Mutating a minibinder against an SseB family protein

The target was an SseB family protein from Cryobacterium, possibly a single domain of it.

Target sequence: MTSGSRTTTVLERAIVMARQGSLPLQALLWSLAASEVLLLSRAPFTDVGEFEPLVVERDGNRFLAVFTHSDLMQEFERPERSVVVMTGLEFFRRIPADAGITVNPGSTLGFELPALGAMDFARELTSS

Starting binder sequence: MNLSYFQKDKERRKLFLELASKILDKAESKDPEKTKEGFRLLKRIIARGEASEEEEKELARILQ

All structures and changes in binding described here came from a computational model that assessed predicted interfaces, and none was measured.

Design 1. Introducing E28F into the binder lowered its predicted affinity for the target. Glu28, in the binder's second helix, had formed a salt bridge with target Arg13 and rested against target Met17. With phenylalanine there, the complex could not be modelled reliably. An aromatic ring might suit methionine but cannot pair with arginine's charge, so the lost salt bridge was a plausible cause. The starting binder remained the template.

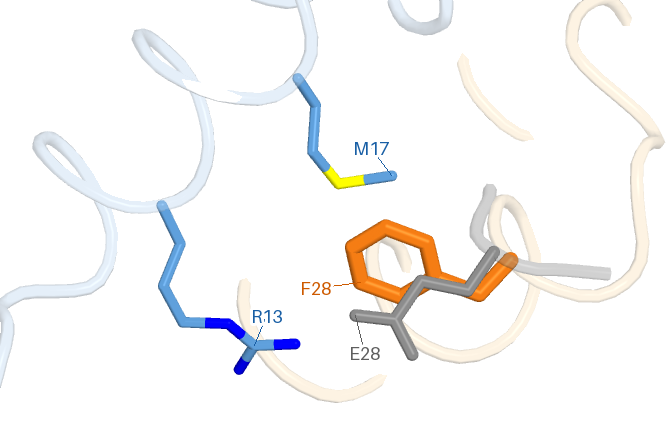
E28F near target Arg13 and Met17, with the variant laid onto the earlier pose, the old side chain in gray, the new one in orange and target residues in blue. Each close-up shows one of several predicted models, with close polar atoms joined by dashes; the text follows the consensus of the predictions, so the two can differ.

Design 2. When the binder took on Q7F, its predicted engagement with the target was greatly enhanced. Gln7, in the first helix, had made no lasting contact, whereas Phe7 lay against target Trp30, Ala33 and Ala34. The pose shifted and drew in the binder's N-terminus: Asn2 met target Thr126, Leu3 met target Glu124, and Ser4 formed a backbone-to-backbone hydrogen bond with target Leu125. The ring probably anchored this helix by covering the nonpolar surface of the tryptophan and alanines. This design became the template.

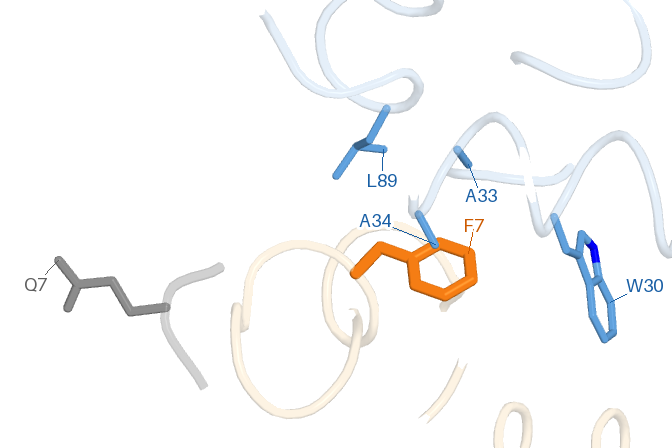
Q7F with target Trp30, Ala33, Ala34 and Leu89, the old binder laid onto the new pose.

Design 3. Our calculations indicated that D25A and E28Y together strongly disfavored complex formation. Both acidic residues, in the second helix, had formed salt bridges with target Arg13, and Glu28 had also touched target Met17. No dependable pose emerged for the variant. Removing both charges may have left the arginine without a partner, although the mutations' separate effects could not be distinguished. The template was kept.

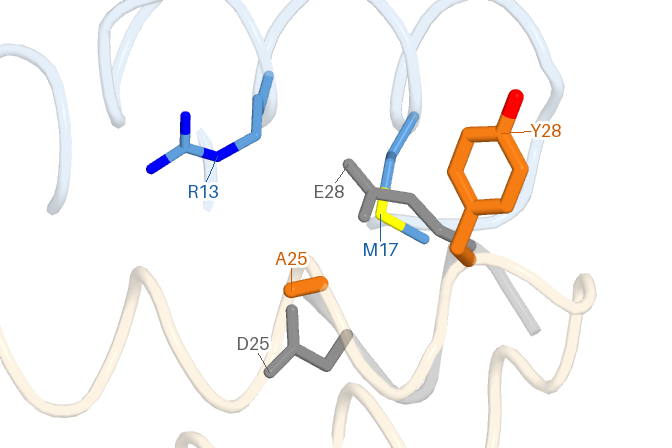
E28Y and D25A with target Arg13 and Met17.

Design 4. Introducing S21L into the binder sharply lowered its predicted affinity. Ser21, in the second helix, had been hydrogen-bonded to target Arg13, partly through the backbone. Leu21 gave up that bonding and leaned on target Val10, which binder Leu24 no longer reached, while binder Phe39 traded target Gln26 for Leu23. The new greasy contact apparently did not make up for the polar ones, and the mutation was dropped.

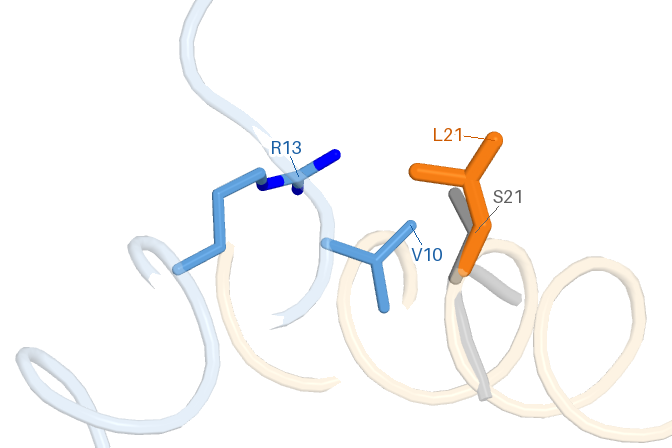
S21L with target Val10 and Arg13.

Design 5. With N2D in the binder, engagement with the target was predicted to be impaired. Asn2, in the N-terminal loop, had rested on target Thr126, but Asp2 sat against Ser128 instead. Farther away, binder Leu24 left target Val10, and binder Phe39 lost target Gln26 and Trp30 while gaining Leu23. The added charge found no salt bridge, though the local contacts did not explain why such distant packing changed. The template stood.

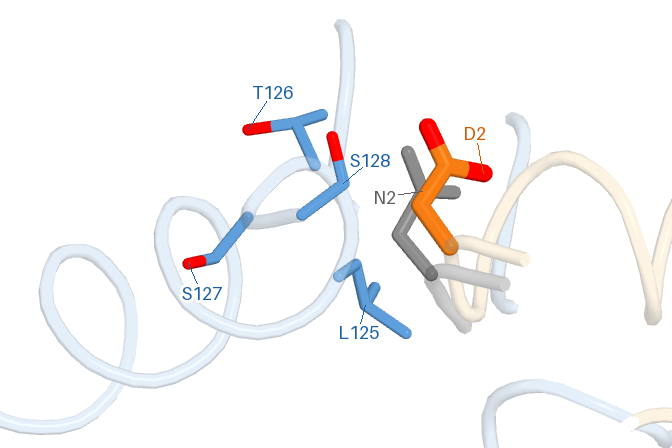
N2D with target Leu125, Thr126, Ser127 and Ser128.

Design 6. Our calculations indicated that S21K disfavored complex formation. Lys21 reached target Val10 but lost the serine's hydrogen bonding to target Arg13 and brought a positive charge close to that arginine. Binder Leu24 also came away from target Val10, Met17 and Leu23. Repulsion may have contributed, but uncharged leucine had fared even worse, which pointed to the lost hydrogen bonding and added bulk as the shared problem. Ser21 was retained.

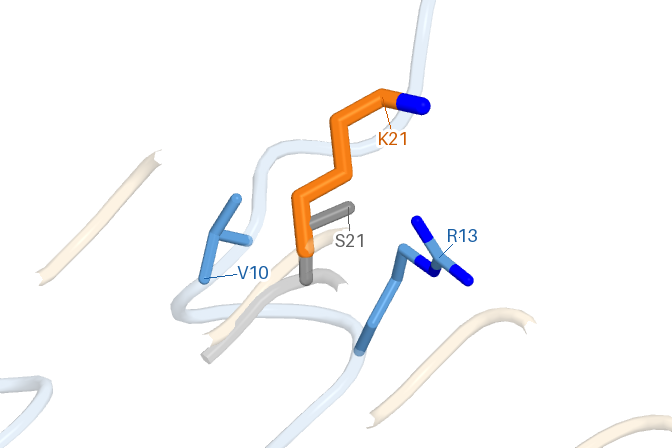
S21K with target Val10 and Arg13.

Design 7. Introducing M1R and I46F into the binder greatly reduced its predicted affinity. At the N-terminus, Met1 had only grazed target Ser128, and Arg1 did little more with Ser127 and Ser128. In the third helix, Ile46 had packed against target Trp30, whereas Phe46 found no stable partner. Binder Leu3, Ser21 and Leu24 lost contacts too. A poor fit of the larger ring beside Trp30 was one possible reason, but neither mutation was tested alone. Neither was kept.

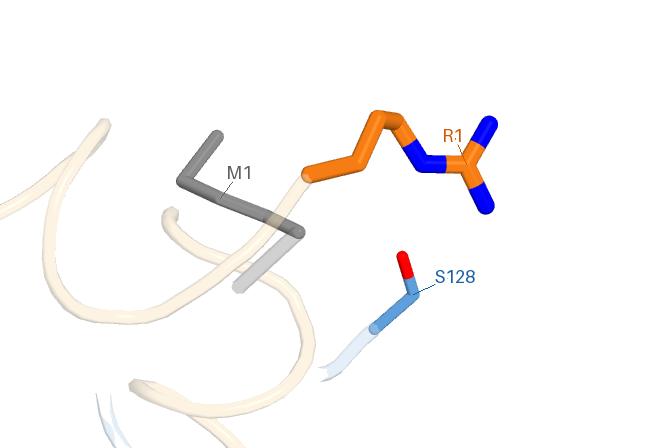
M1R with target Ser128.

Design 8. When the binder took on S21M, its modelled engagement with the target was impaired. Like leucine and lysine, methionine touched target Val10 and gave up the hydrogen bonding to target Arg13. Binder Leu24 lost target Val10 and Leu23, and binder Glu28 lost target Met17. Even a flexible, neutral chain seemed to unsettle the second helix, suggesting that this position needed a small hydrogen-bonding residue. The template was unchanged.

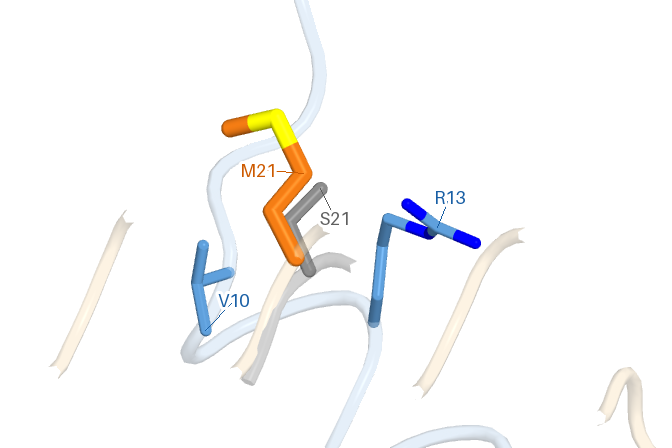
S21M with target Val10 and Arg13.

Design 9. Our calculations indicated that I46D strongly disfavored complex formation. Asp46 still touched target Trp30, as isoleucine had, but placed a carboxylate against a largely nonpolar ring, where shedding water was probably costly. Binder Leu3 lost target Trp30, Glu124 and Leu125, and new contacts from binder Lys36 to target Pro24 and from binder Phe39 to target Leu23 evidently did not compensate. Ile46 stayed.

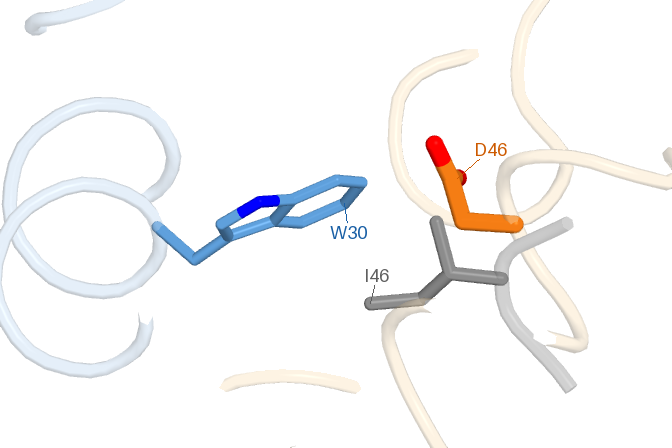
I46D with target Trp30.

Design 10. Introducing F7M into the binder markedly lowered its predicted affinity. Of the target residues that Phe7 had covered, Met7 kept Ala34 and lost Trp30 and Ala33. Binder Leu3, Ser21 and Leu24 also shed contacts, although binder Lys43 gained a salt bridge with target Glu124. Hydrophobicity alone appeared insufficient here, and the broad, flat ring probably mattered. The template kept Phe7.

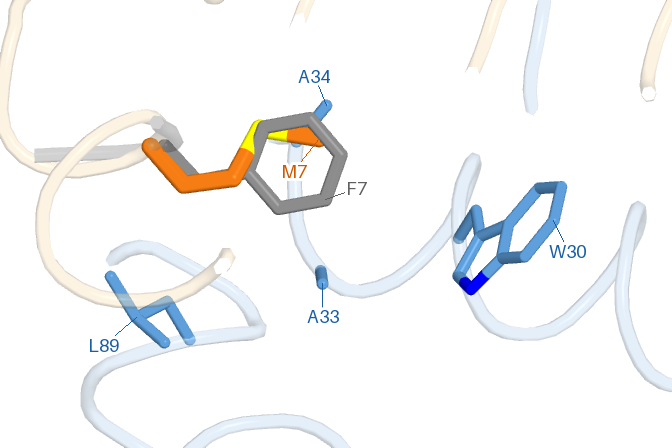
F7M with target Trp30, Ala33, Ala34 and Leu89.

Design 11. With S4E in the binder, engagement with the target was predicted to be enhanced. Ser4, in the first helix, had contributed only its backbone hydrogen bond with target Leu125. Glu4 preserved that bond, packed against target Leu89 and formed a salt bridge with target Arg93. Glutamate's length probably let its methylene groups lie on the leucine while its charged tip reached the arginine. This design became the template.

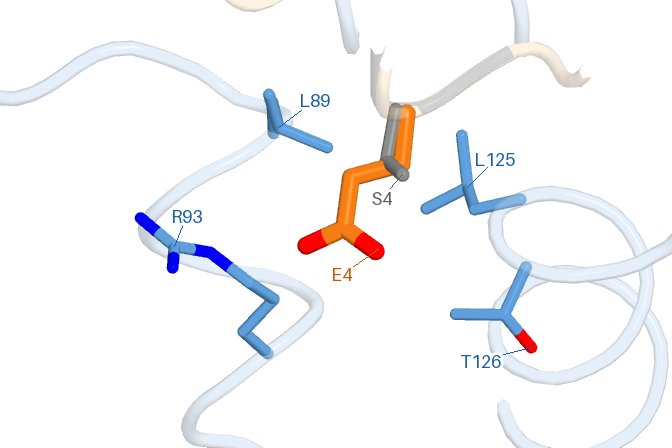
S4E with target Leu89, Arg93, Leu125 and Thr126.

Design 12. Our calculations indicated that L24V and D25A together favored complex formation. In the second helix, Leu24 had touched target Val10, Arg13, Ala14, Met17 and Leu23, and the smaller Val24 kept Arg13, Ala14 and Leu23. Ala25 lost the aspartate's salt bridge and only brushed target Arg13. Meanwhile binder Ser21 gained the contact with target Val10 that binder Leu17 lost, and binder Leu3 gained a backbone hydrogen bond with target Leu125. The smaller residues may have let the binder settle more comfortably, but neither could be credited alone. The Asp25 salt bridge was evidently dispensable in this setting, with Glu28 still present. Both mutations entered the template.

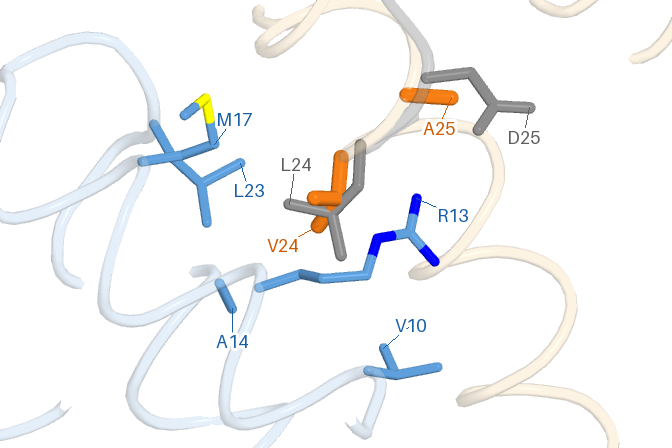
L24V and D25A with target Val10, Arg13, Ala14, Met17 and Leu23.

Design 13. Introducing N2D and F39Y into the binder substantially lowered its predicted affinity. Asp2 lost the asparagine's contact with target Thr126 and found no steady replacement. In the third helix, Tyr39 kept the phenylalanine's contacts with target Gln26, Ala27 and Trp30 and added Pro24. However, hydrogen bonds were lost from binder Leu3 to target Leu125 and from binder Lys43 to target Gln26. N2D had been unfavorable alone on an earlier template and probably contributed, leaving the tyrosine's share uncertain. Both were discarded.

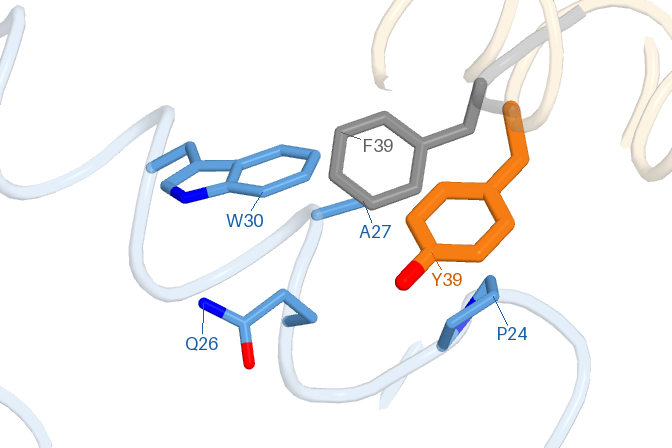
F39Y with target Pro24, Gln26, Ala27 and Trp30.

Design 14. When the binder took on A27I, its predicted engagement with the target was severely impaired. Binder Ala27, in the second helix, had nestled against target Met17 and Ser22, and with isoleucine the model found no convincing pose. The branched side chain was probably too large for a spot where the two proteins came close. The template was kept.

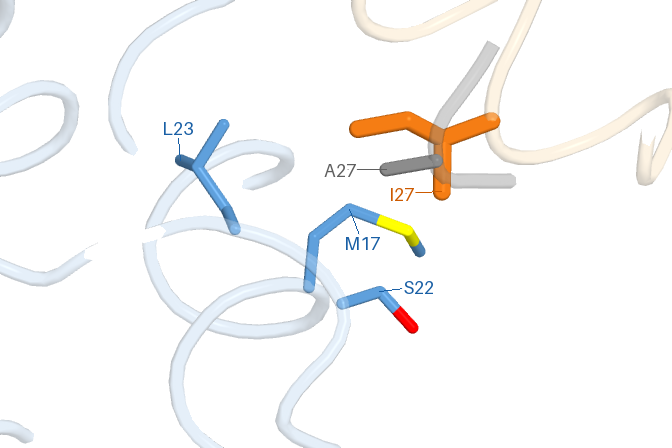
A27I with target Met17, Ser22 and Leu23.

Design 15. Our calculations indicated that R13F and K43Y together strongly disfavored complex formation. The binder's own Arg13, in the second helix, had lain along target Ala34 and Thr87. Lys43, in the third, had hydrogen-bonded to target Gln26 and packed against target Trp30. The variant could not be placed with confidence. Rigid rings may have fitted poorly where long, flexible chains had served, but the responsible mutation could not be identified. Neither was carried forward.

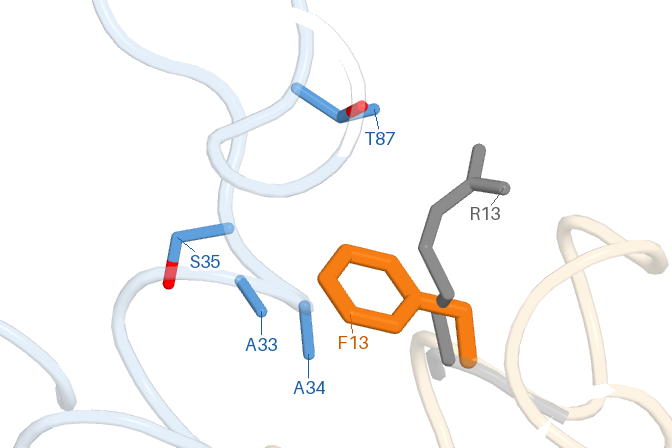
R13F with target Ala33, Ala34, Ser35 and Thr87, the variant laid onto the earlier pose.

Design 16. Introducing A27E into the binder greatly lowered its predicted affinity. Glu27 lost the alanine's packing against target Met17 and Ser22 and only skimmed target Arg13, without a salt bridge. Contacts rearranged widely: binder Lys8, Leu17 and Val24 gained some, while Asn2 lost target Thr126, Leu3 lost its hydrogen bond with target Leu125, and Ser21 lost target Val10. Since both a charged and a nonpolar replacement had fared badly, size was the likeliest problem. The template stood.

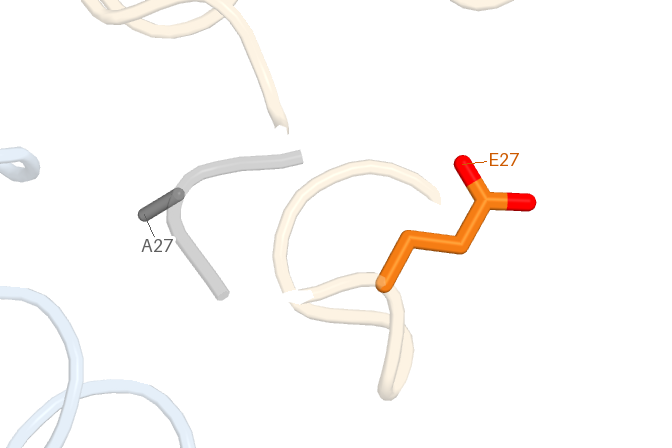
A27E with the old binder laid onto the new pose, where no target residue is near enough to be drawn.

Design 12 was the best overall, carrying S4E, Q7F, L24V and D25A. Its interface was modelled with confidence, and it was predicted to bind far better than the starting binder.

Final binder sequence: MNLEYFFKDKERRKLFLELASKIVAKAESKDPEKTKEGFRLLKRIIARGEASEEEEKELARILQ

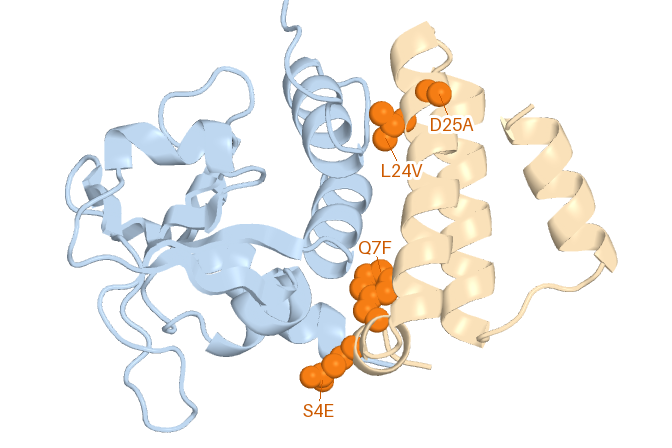
The whole final complex, with the target in pale blue, the binder in pale orange and the side chains that differ from the start as orange spheres.

The predictions favored nonpolar cover for the target surface around Trp30, Ala33 and Ala34, with an aromatic ring at binder position 7 and an aliphatic residue such as isoleucine at 46. Binder Leu3, Phe16, Leu17, Phe39 and Lys43 completed this packing, though none was varied alone. Near the binder's N-terminus, they favored glutamate at position 4 to reach target Leu89 and Arg93, asparagine at 2, and backbone hydrogen bonds from positions 3 and 4 to target Leu125. Around target Arg13 and Met17, they favored a small hydrogen-bonding serine at binder position 21, alanine at 27, glutamate at 28, and valine and alanine as a pair at 24 and 25. They argued against larger side chains at 21 or 27, aspartate at 2 or 46, methionine at 7, an aromatic residue at 28, and rings at 13 and 43 together.